Scientist: What is the target, and where does the binder sit on it?

Colleague: It is a Rieske domain-containing protein from Mucilaginibacter. The binder, an antibody Fv, covers several strands, their neighbouring loops and the edge of a helix. All structures and binding effects here come from prediction, not laboratory measurement.

Scientist: The target sequence is: MAWYKVADAANLSTSFLMKVTAGGKQLCLVKADEKLYAVSATCPHAGADLSKGRCEEGKLVCPFHRYKYNLSTGRGDLGQNDFIRTYAVEQRDDGIYVEIKSFFENFRNRF

The starting heavy chain (HC) and light chain (LC) variable domains are: VH: EVQLVESGGGLVQPGRSLRLSCAASGFTFLGGRMHWVRQVPGKGLEWVSGISSDSSKIGYVKSVKGRFTISRDNAKNSLYLQMNSLRAEDTALYYCVKTILFTNYGHYFHSWGQGTLVTVSS VL: DIQMTQSPSTLSASVGDRVTITCRASQSISGYLAWYQQKPGKAPKFLIYKTSSLYRGTPSRFSGSGDGTEFSLTISSLQPDDFATYYCLENDDIYYTFGQGTKVEIK

A model of the two together, with the target as the first chain:
Amino acid sequence: MAWYKVADAANLSTSFLMKVTAGGKQLCLVKADEKLYAVSATCPHAGADLSKGRCEEGKLVCPFHRYKYNLSTGRGDLGQNDFIRTYAVEQRDDGIYVEIKSFFENFRNRF
Amino acid sequence: EVQLVESGGGLVQPGRSLRLSCAASGFTFLGGRMHWVRQVPGKGLEWVSGISSDSSKIGYVKSVKGRFTISRDNAKNSLYLQMNSLRAEDTALYYCVKTILFTNYGHYFHSWGQGTLVTVSS
Amino acid sequence: DIQMTQSPSTLSASVGDRVTITCRASQSISGYLAWYQQKPGKAPKFLIYKTSSLYRGTPSRFSGSGDGTEFSLTISSLQPDDFATYYCLENDDIYYTFGQGTKVEIK
């Protein structure tokens, strides 16, 4: 597994929603209400760019069909029967880092 | 690099006041929570107070509530602790502390200043 | 109003020993528990977050476990660098409570 820097400290604010790239993956980086999240940037239903949506009370809202995903768990709202992948993220003194786990580590964590 | 420099400690009599300051640099001050933690030399750590980035959340340990006031000035990258009605039990080294933030796992103390000593004695 | 009680207060051990420190909460915690190491004259060092996750740079000989009211820190094979005072820390949003500390001393 590896940690990738995805944002510089100078660009940080109290809240944001942006698209970043880490380890060849496109992610949505969200900071709201002093909570920090990294999730897949692609909406599972329509392929929309979730970074173009908005954050509502711990949920990421897809810009096209208003599908909602819990930022903590990645689970879709009741009735959606879907999810987005979540990633570990750390705000360090010099910026924001996202962890991309290896194949073996991902396999173990599924159980 | 993160630097946290405390000042304002000293020797004071019980019942008097002190104001501690912490000058911060090397990180985005507006984006983070700040705390005061104290330690009597040779003794354990005690969280004293914390303040959110926009000052909308403030907490105090029970023993100082009503006597101490935490504040921050984000334009000056500074954290303050106004300590009124000081008691002998408030004698400690006072650290300015910055947290780091993990996904859903909370804010954890990470960067500490060198501390400023407050001695409350007659 | 959570109190965190560590035991033992002091622990004497030799290099190579397996060491376990316990932290008990006065009521069940659903929040985050962390472990810190402090050497004399130094700031505390962050070791473990979320009860059992190693912070970056924490040696793999450290492990954490527990839930509810009972938590432990284990050092599988004590090294010279590990003689220090250890604190558990409970966090509830903006509020924090340290345990009173456990000093690990050379035997």

Numbering runs sequentially along each chain. What holds the starting complex together?

Colleague: HC CDR-H3 makes backbone hydrogen bonds with target Val89 and Gln91. Salt bridges join HC Arg33 to target Glu34, HC Lys98 to target Asp93, and LC Arg56 to target Glu90. From here on, binder residues carry HC or LC, and the rest are the target's.

Scientist: Does LC tyrosine 55 to glutamate, in CDR-L2, make the antibody bind better?

Colleague: Yes, predicted binding goes up. The tyrosine only grazes Glu90, whereas the glutamate forms a salt bridge with Arg92, and HC Ile100 now also rests against that arginine. The negative charge may offset the closeness of LC Arg56 to Arg92, both positive. This becomes the running best.

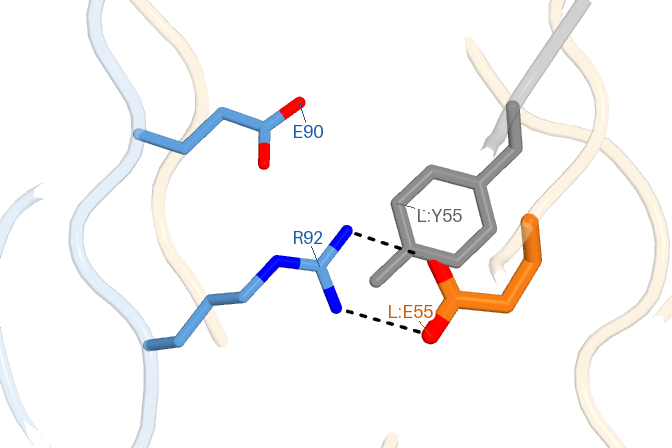
LC tyrosine 55 to glutamate near Glu90 and Arg92, with the old side chain gray, the new one orange and target residues blue. Only one of the repeated predictions is pictured each time, with dashes for its possible hydrogen bonds; the description keeps to bonds found in a majority of the models.

Scientist: Does HC serine 53 to arginine, in CDR-H2, improve recognition?

Colleague: No, predicted recognition is far worse. The serine hydrogen-bonds to Glu34 through both backbone and side chain. Arginine might seem a natural partner for glutamate, but the variant cannot be placed reliably, so I can only infer that it is too large here.

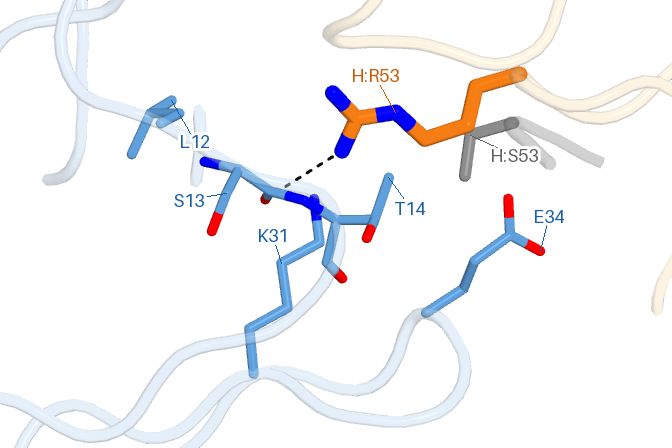
HC serine 53 to arginine, with Leu12, Ser13, Thr14, Lys31 and Glu34.

Scientist: Suppose we change LC glutamate 55 to histidine. What happens?

Colleague: Binding is predicted to weaken. Histidine makes no lasting target contact, so the Arg92 salt bridge goes, as does the HC Ile100 contact with Arg92. HC Leu101 gains a contact with Glu34, apparently too little to compensate.

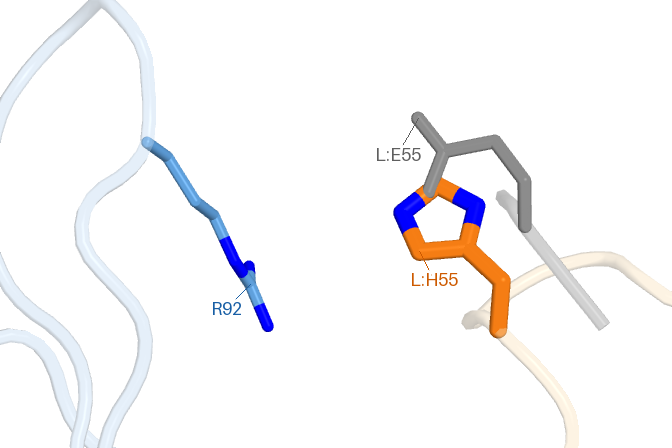
LC glutamate 55 to histidine beside Arg92.

Scientist: Does HC arginine 33 to glutamate, in CDR-H1, give better binding?

Colleague: No, predicted binding is much worse. The arginine lies against Glu34 and pairs with its charge. The variant's position is uncertain, but bringing two acids together plausibly turns attraction into repulsion.

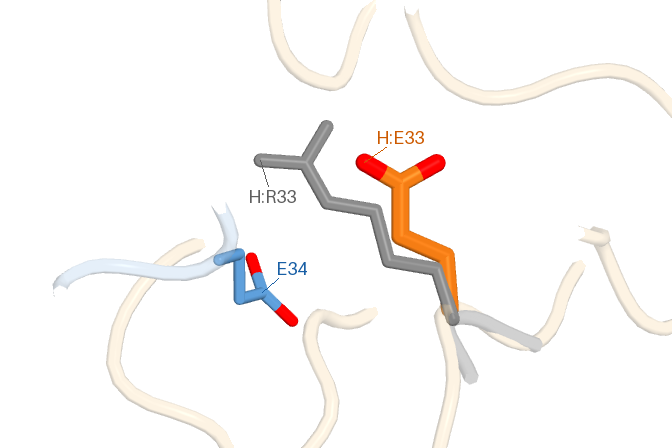
HC arginine 33 to glutamate near Glu34, with the variant laid onto the earlier design's pose.

Scientist: Is recognition improved by LC glutamate 55 to leucine?

Colleague: No, it worsens greatly in the prediction. Leucine cannot form the Arg92 salt bridge, and no dependable arrangement emerges. Glutamate beats tyrosine, histidine and leucine here, which suggests that its charge matters.

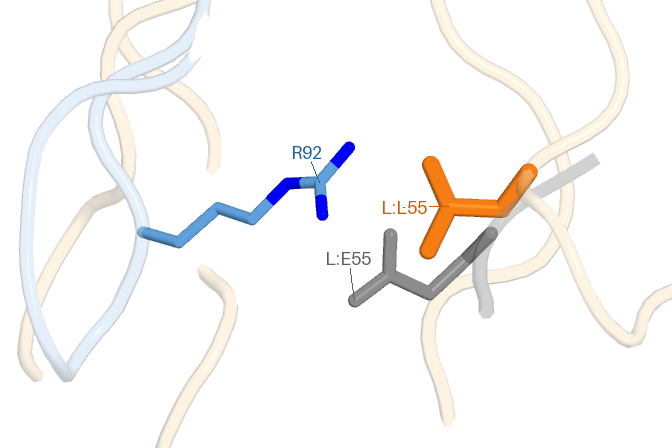
LC glutamate 55 to leucine beside Arg92.

Scientist: What would HC threonine 103 to valine, in CDR-H3, do?

Colleague: It is expected to weaken binding sharply. The threonine bonds to the Val89 backbone through both its own backbone and its hydroxyl. Valine has a similar shape but a methyl in place of that hydroxyl. The variant's placement is unreliable, though the missing hydrogen bond is a likely cause.

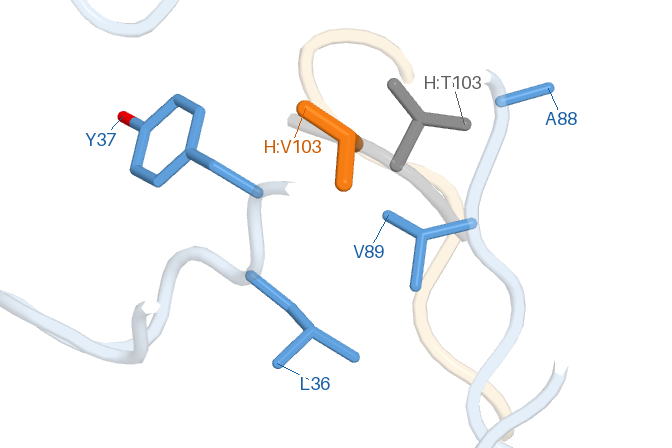
HC threonine 103 to valine, with Leu36, Tyr37, Ala88 and Val89.

Scientist: Does HC lysine 98 to glutamate help binding?

Colleague: No, predicted binding falls a long way. This lysine, at the base of CDR-H3, forms a salt bridge with Asp93. The variant has no trustworthy fit, but an acid here would presumably repel the aspartate.

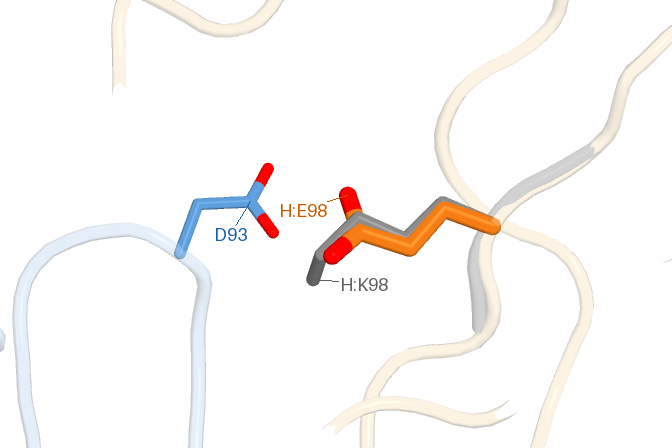
HC lysine 98 to glutamate near Asp93, with the variant laid onto the earlier design's pose.

Scientist: Does HC phenylalanine 102 to tyrosine, also in CDR-H3, improve recognition?

Colleague: No, modelled recognition is far worse. The phenylalanine ring rests on Glu90. Tyrosine adds only a hydroxyl, yet the complex becomes uncertain. Perhaps that group lacks room or a bonding partner.

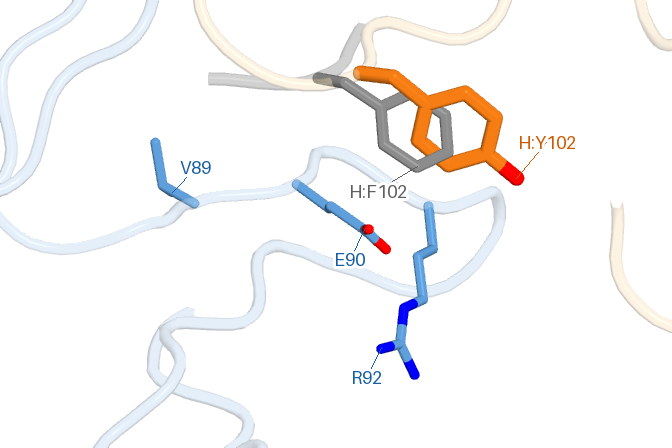
HC phenylalanine 102 to tyrosine, with Val89, Glu90 and Arg92.

Scientist: Suppose we introduce HC phenylalanine 29 to valine, in CDR-H1?

Colleague: Little change is predicted. Neither side chain keeps a contact with the target, so the smaller one has nothing obvious to gain or lose at the interface. The running best still carries only LC Glu55.

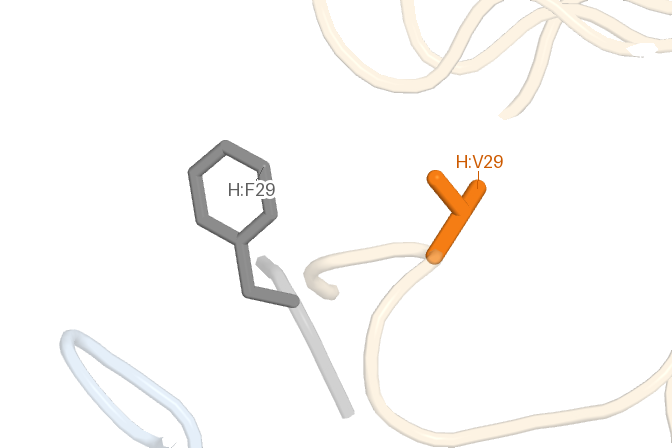
HC phenylalanine 29 to valine, with the old binder laid onto the new pose and no target residue close enough to draw.

Scientist: Does HC asparagine 104 to methionine, in CDR-H3, bind better?

Colleague: No, predicted binding stays about the same. The asparagine hydrogen-bonds to Ser72. Methionine instead leans on Ser72 and makes a backbone hydrogen bond with Leu36, while HC Thr28 gains a bond to the Ala10 backbone. The exchanges seem to balance, and the asparagine stays.

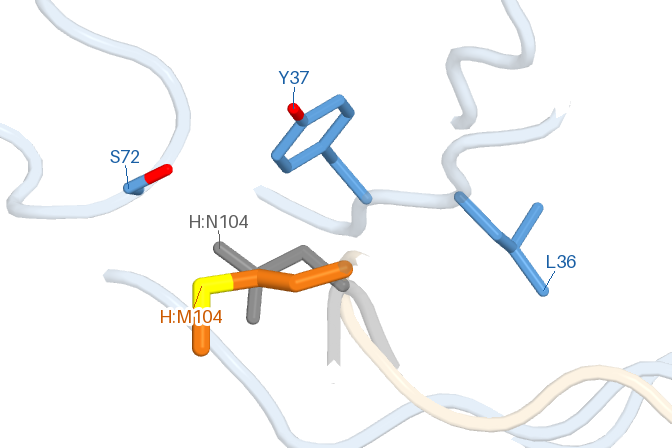
HC asparagine 104 to methionine, with Leu36, Tyr37 and Ser72.

Scientist: Does HC glycine 32 to tyrosine, in CDR-H1, improve recognition?

Colleague: Yes, predicted recognition improves greatly. The glycine has no stable target contact. Tyrosine nestles against Leu12, Gln91 and Arg92 and hydrogen-bonds to the Arg92 backbone. HC Phe102 also gains contact with Arg92, though HC Ser111 loses a hydrogen bond to Asp93. The ring appears to fill unused space, with its hydroxyl anchoring the tip. It joins LC Glu55 in the running best.

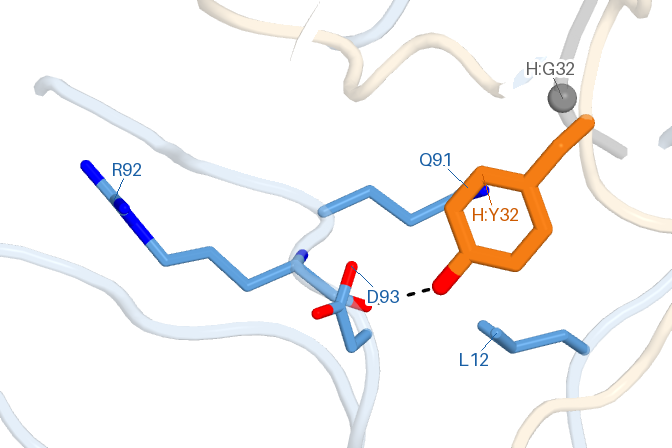
HC glycine 32 to tyrosine, with Leu12, Gln91, Arg92 and Asp93.

Scientist: What would happen with HC tyrosine 32 to asparagine?

Colleague: Binding is expected to weaken. Asparagine merely brushes Gln91, giving up the ring's contacts and the bond to Arg92. Taken with glycine, this suggests the position needs reach and bulk, and polarity alone is not enough.

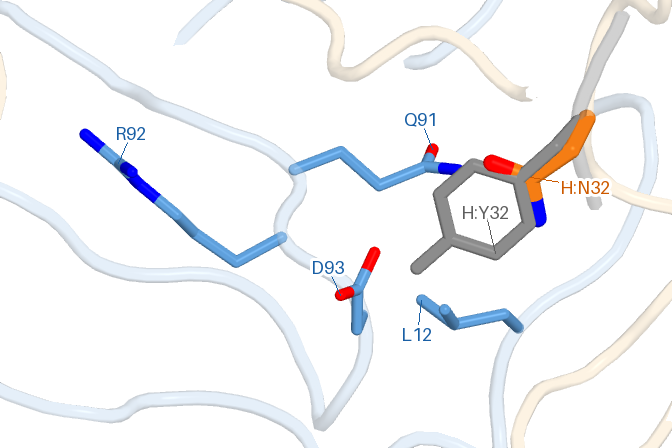
HC tyrosine 32 to asparagine, with Leu12, Gln91, Arg92 and Asp93.

Scientist: With HC Tyr32 present, does HC phenylalanine 102 to tyrosine give better binding?

Colleague: No, predicted binding is again far worse. Phenylalanine touches both Glu90 and Arg92, but tyrosine keeps only Glu90. The LC Glu55 salt bridge and HC Tyr32's packing against Arg92 both disappear, and HC Thr103 trades a hydrogen bond to the Val89 backbone for one to the Leu36 backbone. One added hydroxyl seems to unsettle the whole cluster around Arg92.

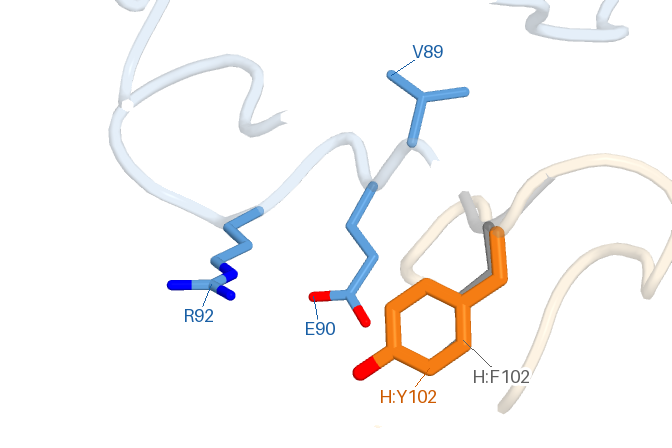
HC phenylalanine 102 to tyrosine in the HC Tyr32 design, with Val89, Glu90 and Arg92.

Scientist: Is recognition improved by HC histidine 107 to arginine, in CDR-H3?

Colleague: No, it is predicted to be much worse. Both residues hydrogen-bond to the Glu34 backbone, but only histidine also lies snugly against that residue. HC Asn104 loses its contact with Tyr37 and its bond to Ser72 as well. The compact ring may help hold the loop in shape.

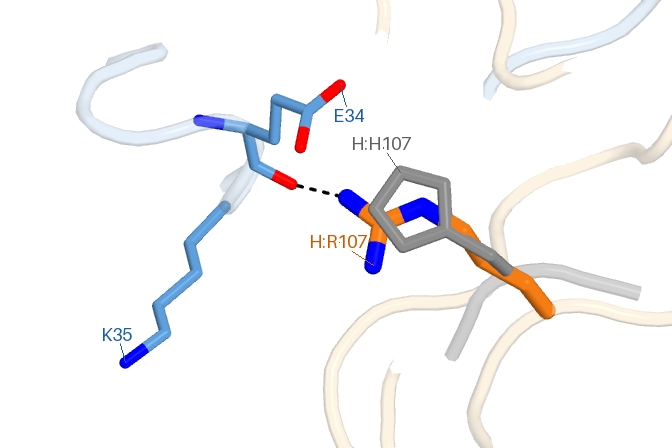
HC histidine 107 to arginine, with Glu34 and Lys35.

Scientist: Suppose we make HC tyrosine 105 to asparagine, in the same loop?

Colleague: Binding is predicted to improve. Both side chains sit against Lys35, so the contacts do not explain the gain. HC Asn105 goes into the running best.

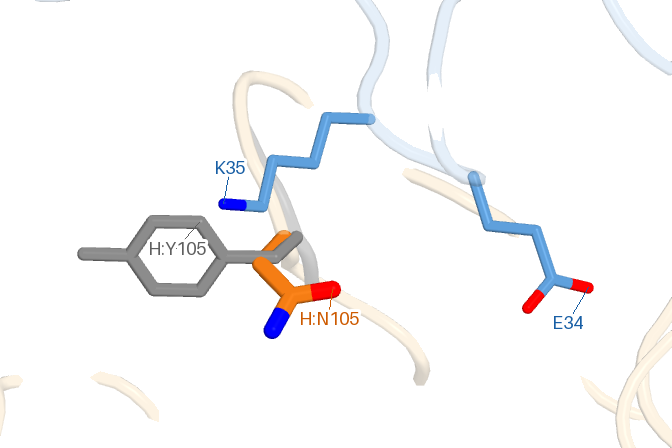
HC tyrosine 105 to asparagine, with Glu34 and Lys35.

Scientist: Does HC arginine 33 to lysine make it bind better?

Colleague: No, predicted binding is about the same. Lysine still touches Glu34 but lacks the salt bridge. HC Ser52 gains contact with Glu34, HC Leu30 shifts from Thr14 to Ser13, and HC Asp54 meets Thr14. Given the glutamate result, the sign of the charge may matter more than that particular bridge. The arginine stays.

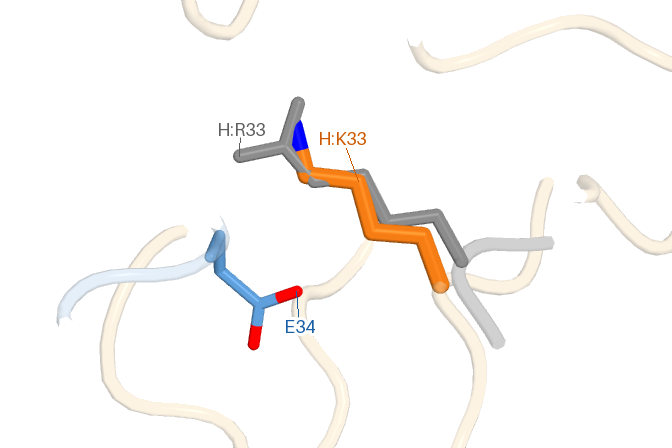
HC arginine 33 to lysine beside Glu34.

Scientist: Which design is best overall?

Colleague: The one combining LC tyrosine 55 to glutamate, HC glycine 32 to tyrosine and HC tyrosine 105 to asparagine. It is predicted to bind far better than the starting design, with a confidently modelled interface.

Its sequences are: VH: EVQLVESGGGLVQPGRSLRLSCAASGFTFLGYRMHWVRQVPGKGLEWVSGISSDSSKIGYVKSVKGRFTISRDNAKNSLYLQMNSLRAEDTALYYCVKTILFTNNGHYFHSWGQGTLVTVSS VL: DIQMTQSPSTLSASVGDRVTITCRASQSISGYLAWYQQKPGKAPKFLIYKTSSLERGTPSRFSGSGDGTEFSLTISSLQPDDFATYYCLENDDIYYTFGQGTKVEIK

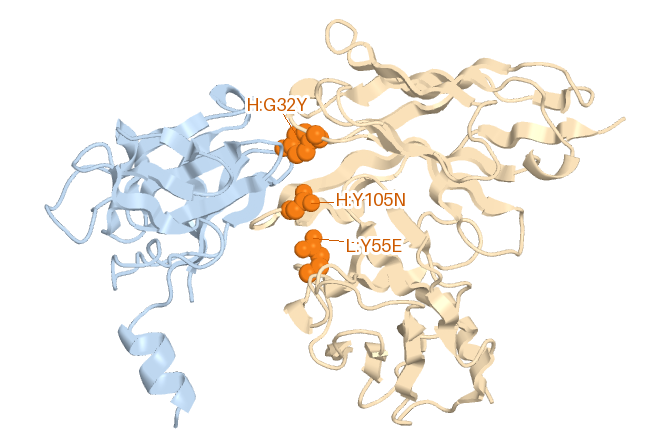
The whole final complex, with the target pale blue, the binder pale orange and side chains that differ from the start as orange spheres.

Scientist: So what does this target want from a binder?

Colleague: The predictions favor close engagement of the stretch from Val89 to Asp93. Around Arg92, they favor glutamate at LC 55, phenylalanine at HC 102 and a tyrosine at HC 32 that also reaches Leu12 and Gln91. Threonine at HC 103 supplies a hydroxyl for the Val89 backbone, and lysine at HC 98 pairs with Asp93.

Around Glu34, they favor a positive side chain at HC 33, a small serine at HC 53 and histidine at HC 107. Asparagine is preferred to tyrosine at HC 105, while HC 29 and HC 104 tolerate the substitutions tried.

They argue against acids facing Glu34 or Asp93, losing the negative charge at LC 55, and arginine at HC 53 or HC 107 merely because a glutamate is nearby. Even adding a hydroxyl at HC 102, or removing one at HC 103, carries a large predicted cost.